# A minibinder on the surface of a Rhodobacterales thioesterase

The surface this binder covers begins at the N-terminus of its target, a thioesterase from Rhodobacterales. It runs along an extended stretch of chain and the loop that follows, then spreads onto a helical face on one side and a loop from later in the sequence on the other. The binder is a 70-residue miniprotein that meets it with three strands and two helices.

Target sequence: MEVSDNISESPVEEVSKDWIDYNGHMNVAYYTFAFDRAIDFFLETKLGIGPTHVKNENQGPYSLQANYHYLQELKLGDKFNTKIFIIDADKKRIHLALEMLSFLSRAKVAICETVLINVDLNCRKSTEYPAWAQKKIFEYKNACHGLALPKEIGKPITLKK

Starting binder: GDSGEINAARIRPDGKLVLQVQIIDDDDPDGDYLRRFRPVFDVTFPPDIDPARLPEYEAQAKAAALEHHQ

The two are predicted to dock like this:
């Protein structure tokens, strides 16, 4: 019996009826919703810069951009969760890779590549993360070093192979 | 105090059982939004799983996750 906590995996979620479009599969907007929930979980539980930090310190990460790859459909009742990697970071920004997986098969369902920036909500300007947060970000990035990232990371939107 | 809750279970192709355990604050069992921000751990068992013993595996997984969480 072995307990694992090296790379953050989000809590398992289940595709609900409200998430299904007229074609009987998960609407792309709800892939984005699920990725955002996974990011918030990661920010809160692994880095300490999630909703609690925003409420208490009036600063936190905002999304700058995201790129999505939709690889397999999800249907009503399908279970999934998300792995999260830090690709790179500086004093203000975090470059994330997220891999959404079918819980039962572990098949890759969707990929999100995104950049977050820390914002001071009082003055509404970007600011450096606190030193303790920078340390946690760096440590998690180092824990991701050498792991295989999803092949979709770094790929531009294009018709080229 | 803290306890564990089983969010999901799966059997890997190699026959190993995996349980995702979420840590629950017993003093706030109905915290809707904050509940999903409680830590989770994957607990993996050796192959040769007996389905009739699932409650035992669940209890062991909760205990292991709680110990690891400390």

All structures and outcomes here are model predictions, and experiments might show something different. Each step makes one or two swaps in the parent, the best design up to that point, and is judged against it.

## The first helix and the sheet beside it

With A9->F + R36->E in place, the binder is predicted to underperform the parent. In the starting design, binder A9 on the first strand only grazes target F103 and L104, while binder R36 on the first helix lies against target R37, positive charge beside positive charge. Glutamate looks like a natural remedy, but the variant cannot be placed reliably on the target, so its contacts are unknown and neither swap can be singled out.

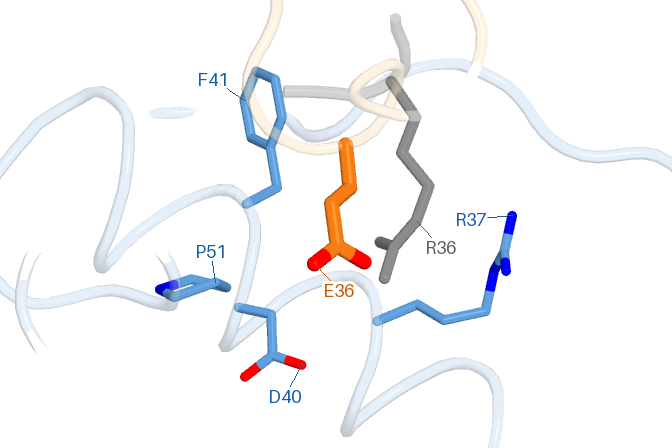
R36->E, overlaid on the parent's pose near target R37, D40, F41 and P51, with the old side chain gray, the new one orange and target residues blue. The close-ups each come from a single predicted structure, whose polar contacts are dashed; only those that persist from model to model count as bonds in the text.

If the binder acquires Q20->I + D42->G, the complex is expected to be less stable. Binder Q20, on the second strand, hydrogen-bonds to the backbone of target S10 and V12 and rests on P11. Binder D42, on the third strand, pairs backbone to backbone with target S4. No dependable pose emerges. Isoleucine cannot make glutamine's side-chain hydrogen bonds, and glycine tends to loosen a strand, so either could be responsible.

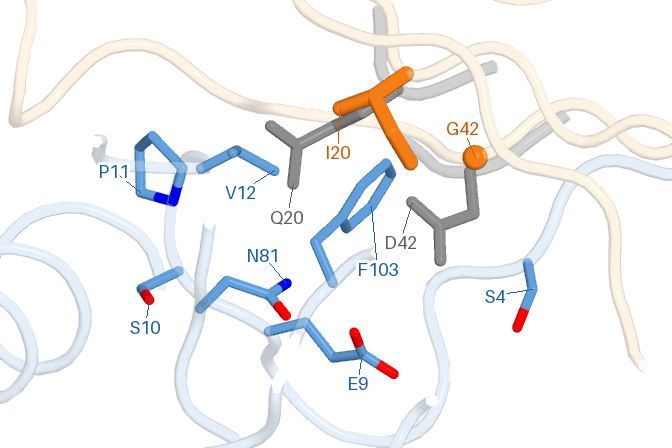
D42->G and Q20->I, overlaid on the parent's pose beside target S4, E9, S10, P11 and V12.

Bearing A9->G + F37->Y, the binder is predicted to bind much more strongly, and this becomes the parent. Binder F37, on the first helix, lies against target D40, F41, E44 and P51; tyrosine keeps these neighbours except F41. Glycine at binder position 9 skims the target just as alanine did. A ring with a polar tip may suit this partly acidic patch, but no new hydrogen bond appears. The contacts do not explain the gain or say which swap supplies it.

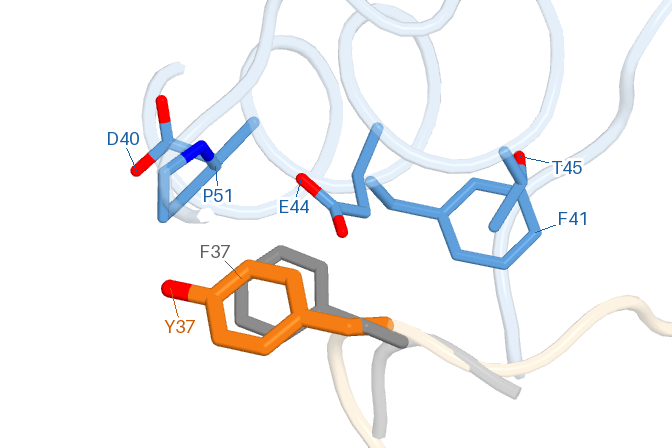
F37->Y beside target D40, F41, E44 and P51.

With Q20->S + R36->Q, the modelled binder falls far behind the parent, and its position on the target is uncertain. Glutamine removes the positive charge beside target R37, but serine is probably too short to reach the target backbone as binder Q20 does. Both pairs that replace Q20 lose ground, which suggests keeping it, although neither tests it alone.

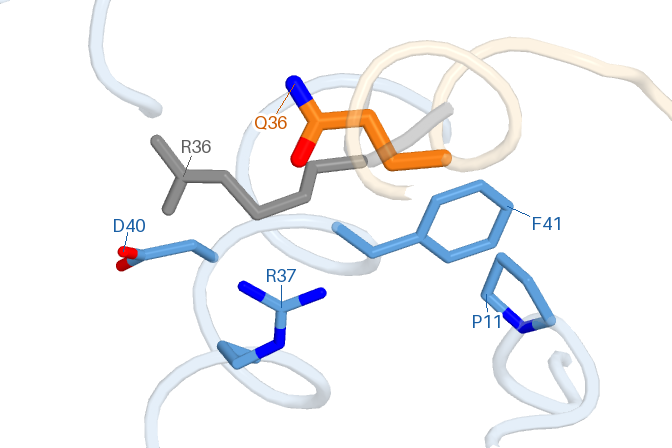
R36->Q near target P11, R37, D40 and F41.

## The strand pairing and its neighbours

Given A8->W + D42->N, the predicted complex is much less stable. Binder A8, on the first strand, nestles against target V12 and F103, where an indole may simply not fit. Asparagine at binder position 42 would remove a negative charge near target E9. With no trustworthy pose, crowding remains a guess and the two effects cannot be separated.

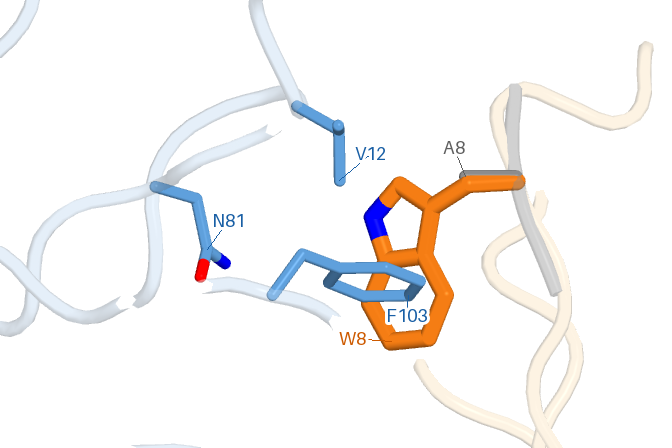
A8->W, overlaid on the parent's pose among target V12, N81 and F103.

Carrying D42->Y alone, the binder is expected to bind more strongly, and the swap is kept. The backbone pairing with target S4 survives, and the like-charge encounter with target E9 disappears. Tyrosine now lies along E9 and hydrogen-bonds to both E9 and target N81. It seems to suit the site because its ring offers a packing surface and carries a hydroxyl out to polar partners.

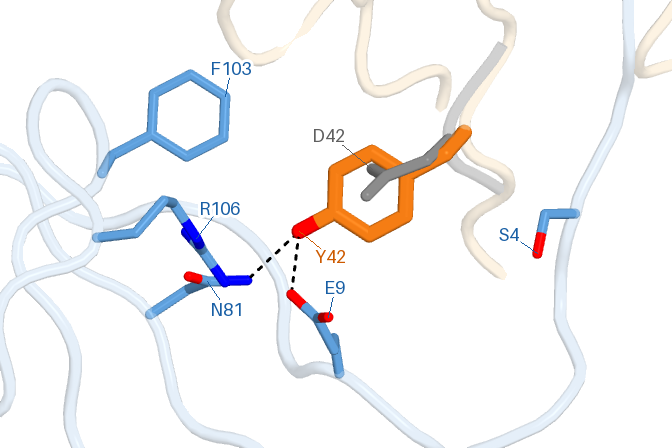
D42->Y with target S4, E9, N81 and F103.

With R36->D alone, the binder appears in the model to be weaker than the parent. This is despite trading repulsion from target R37 for a salt bridge to it. Aspartate is short and loses the packing that arginine made against R37, and an exposed salt bridge often earns little in competition with water. Complementary charge is apparently not enough here.

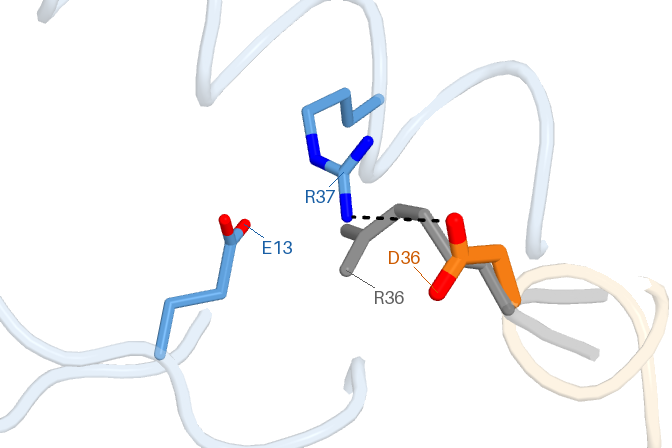
R36->D near target E13 and R37.

Should the binder take N7->I + Y42->L, the complex is predicted to be far less stable. On the first strand, binder N7 hardly reaches target P11 and V12, whereas isoleucine settles against P11. Leucine at binder position 42 keeps the pairing with target S4 and the contact with E9, but cannot hydrogen-bond to E9 or N81. Binder R10 also loses touch with target L104. The missing hydrogen bonds are a plausible cause, though isoleucine may contribute.

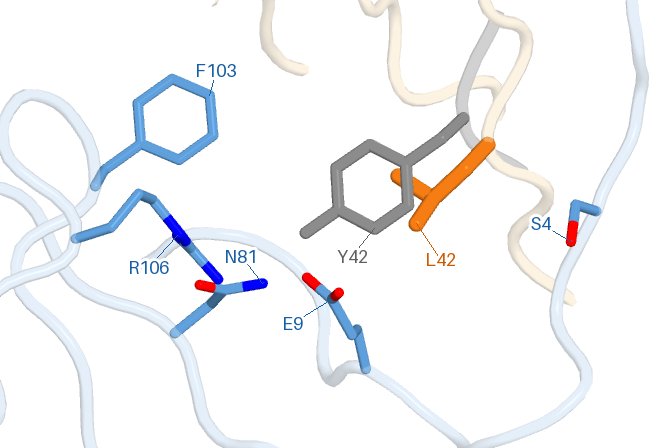
Y42->L with target S4, E9, N81 and F103.

## The helices and the edges of the contact

Bearing R36->W + H68->R, the binder has essentially unchanged predicted affinity, so the parent stays. Tryptophan at binder position 36 spreads across target P11, E13, R37 and F41 and hydrogen-bonds to the R37 backbone. On the second helix, binder H68 touches target V3; arginine keeps that contact and adds a hydrogen bond to the V3 backbone and a salt bridge to target D5. Binder Q22 and V43 also pick up target P11 and V3, respectively. The richer interface brings no net benefit, and the contacts do not show why. One swap could be offsetting the other.

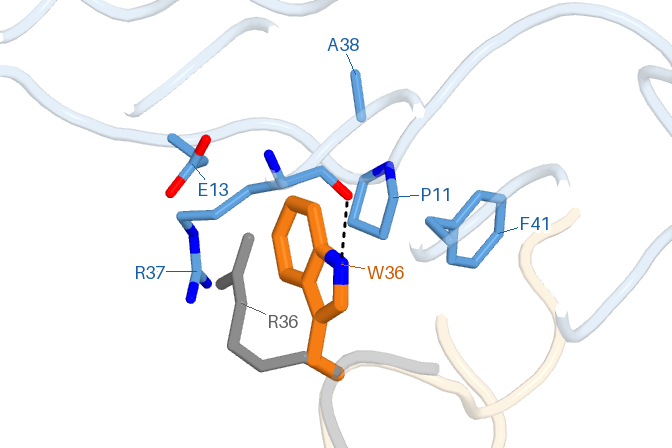
R36->W among target P11, E13, R37 and F41.

With G9->A + R38->M, the binder is computed to do worse than the parent. Binder position 9 still only brushes target F103 and L104, and binder position 38, in the loop after the first helix, stays at the fringe of target F41 and T45. The contacts offer no explanation. Restoring alanine loses ground here, which would fit a role for glycine in the earlier gain, but methionine clouds the comparison.

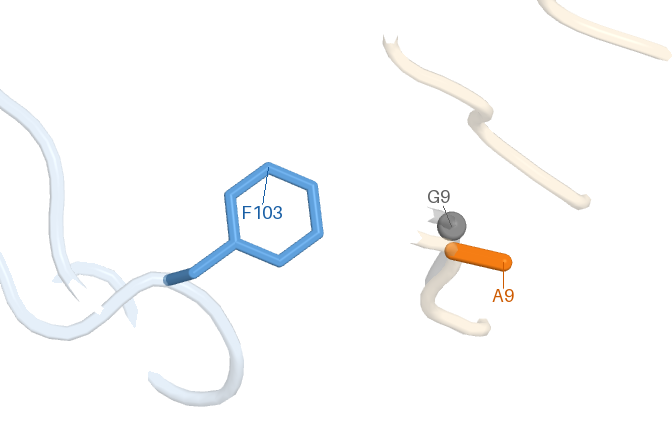
G9->A beside target F103.

Assuming the binder gains Q22->W + V43->I, the modelled complex is much less stable. Binder Q22, on the second strand, scarcely meets target P11, while tryptophan lies against it. On the third strand, isoleucine keeps valine's contact with target M1 and extends to V3. Binder N7 even gains a hydrogen bond to the target V12 backbone. Nothing in these additions accounts for the loss; the extra bulk may strain the binder's sheet.

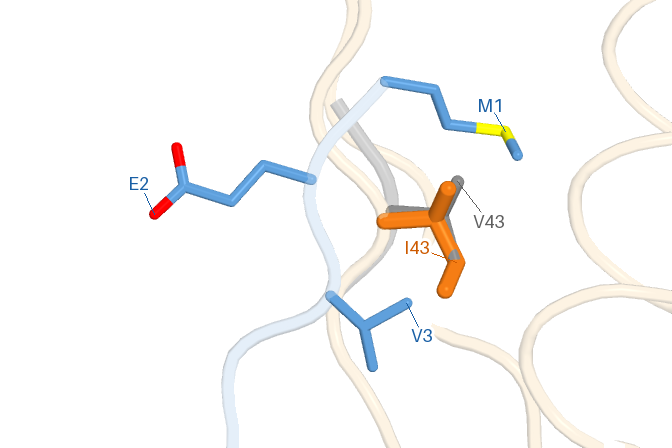
V43->I against target M1, E2 and V3.

Carrying L34->R + R36->W, the binder is predicted to bind far more strongly, and it becomes the parent. Tryptophan again replaces a like-charge contact with broad packing over target P11, E13, R37 and F41, plus the hydrogen bond to the R37 backbone. Binder Q22 again meets P11. Binder position 34, also on the first helix, has no lasting contact with the target as either leucine or arginine. Tryptophan makes the visible difference, but it gave no net gain alongside H68->R, so the credit belongs to the pair. R34 may help through the binder's own helix or overall charge.

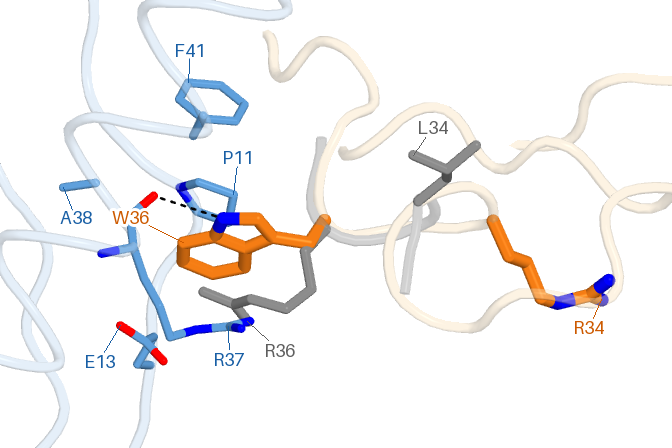
R36->W and L34->R, with target P11, E13, R37 and F41.

## The third strand and the helical face

With F41->T, the binder is expected to roughly match the parent, which is retained. Binder F41, on the third strand, rests on target V3 and D5, whereas threonine only skims V3 and S4. Meanwhile binder H68 gains a hydrogen bond to D5. Either the ring contributes little, or that bond and threonine's liking for strands make up for it.

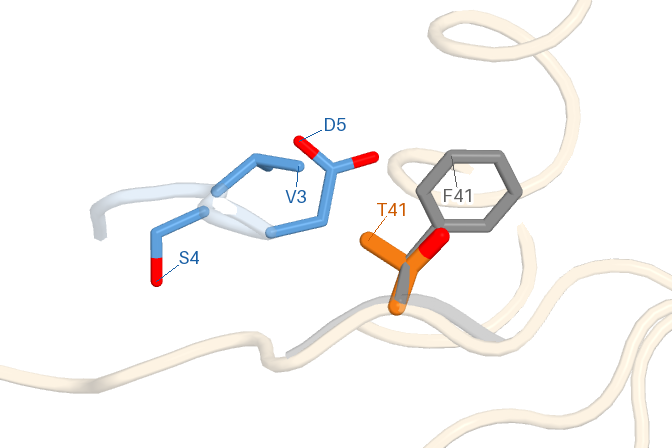
F41->T beside target V3, S4 and D5.

If the binder takes G9->Y + Y37->Q, the complex is predicted to be far less stable. Even tyrosine at binder position 9 makes little contact with target F103 and L104. Glutamine at binder position 37 keeps target E44 but gives up D40 and P51. Elsewhere, binder W36 loses its hydrogen bond to the target R37 backbone, and binder Q22 leaves target P11. The ring at position 37 may help seat the whole helix, though the bulk added at position 9 could also disturb the fit.

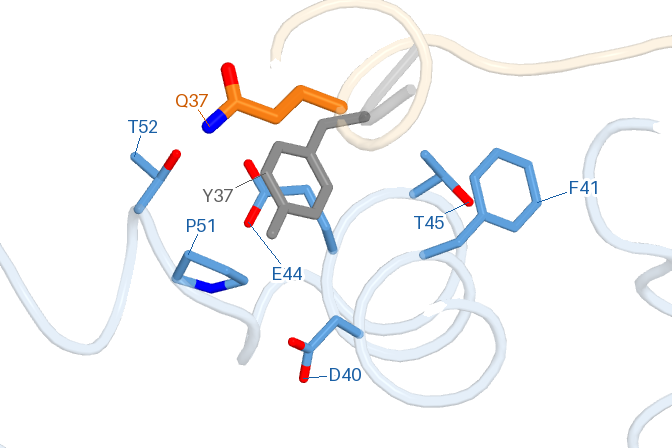
Y37->Q facing target D40, F41, E44 and P51.

Bearing W36->E alone, the binder has a much weaker predicted hold on the target. Glutamate forms a salt bridge with target R37, but the packing across P11, E13, R37 and F41 goes, along with the hydrogen bond to the R37 backbone. This isolates position 36 and agrees with the aspartate result: covering this patch seems to be worth more than pairing with its charge.

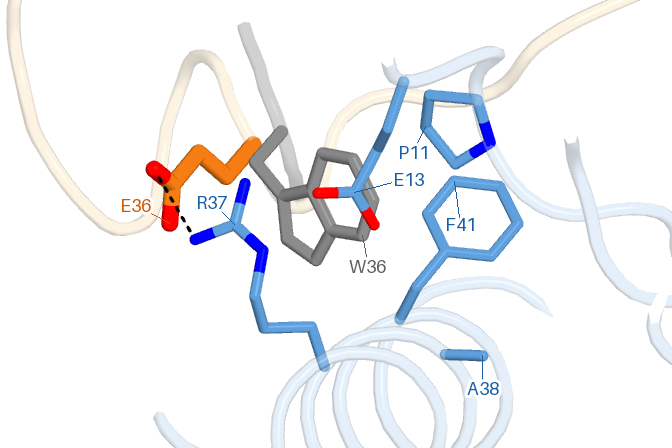
W36->E among target P11, E13, R37 and F41.

With F41->L, the binder appears in the model to be level with the parent, and the swap is not kept. Leucine touches target V3 and D5 just as phenylalanine does. Taken with threonine, this suggests that binder position 41 has no particular need for a ring.

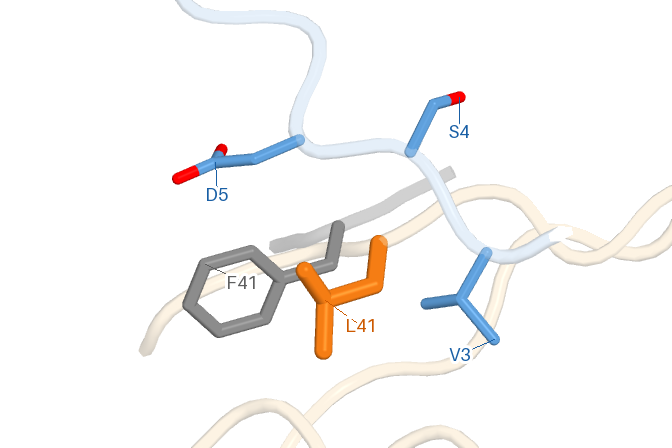
F41->L beside target V3, S4 and D5.

Given D32->Y + Y42->H, the complex is expected to be less stable. Binder D32, on the first helix, forms a salt bridge with target R37, and tyrosine there finds no persistent partner on the target. Histidine at binder position 42 keeps the pairing with target S4 and lies against E9, but lacks tyrosine's hydrogen bonds to E9 and N81 and its contact with F103. Binder H68 gains a hydrogen bond to target D5. Both swaps give something up, so either may account for the decline.

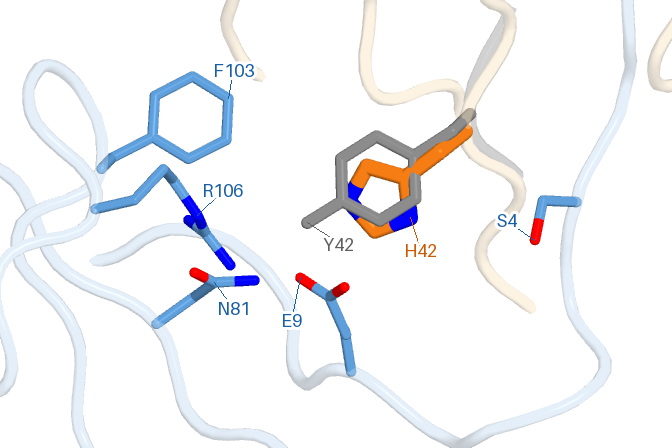
Y42->H with target S4, E9, N81 and F103.

## The assembled interface

The best design overall is the parent established by L34->R + R36->W. It differs from the start by A9->G + L34->R + R36->W + F37->Y + D42->Y, and is predicted to bind far more strongly, with a confidently modelled interface.

Final binder: GDSGEINAGRIRPDGKLVLQVQIIDDDDPDGDYRRWYRPVFYVTFPPDIDPARLPEYEAQAKAAALEHHQ

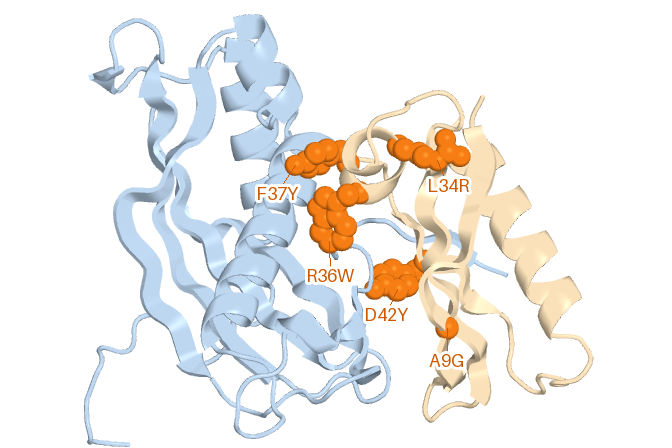
The whole final complex, with the target pale blue, the binder pale orange and side chains that differ from the start shown as orange spheres.

The predictions favor a binder that pairs a strand with the target's N-terminus, here through the backbone of binder positions 42 and 44 to target S4 and E2. Binder V43, F45 and A64 gather around target M1. Among the residues tried at position 42, tyrosine is preferred, probably because it both packs and hydrogen-bonds to target E9 and N81. Neighbouring binder position 41 tolerates phenylalanine, leucine or threonine.

On the helical face, the predictions favor aromatics: tryptophan at binder position 36, spanning target P11, E13, R37 and F41, and tyrosine at 37 against target D40, E44 and P51. The evidence from paired swaps is less direct, but supports keeping binder Q20 for its hydrogen bonds to the target backbone, D32 for its salt bridge to target R37, small residues at 8 and 9, and R34 alongside W36.

The predictions disfavor an acid at binder position 36, even though it pairs with target R37. Designs that shorten Y42 or add bulk at binder positions 7, 8, 9, 22 or 43 also fare worse, always with a second swap present. On this surface, extra contacts alone do not guarantee stronger predicted binding.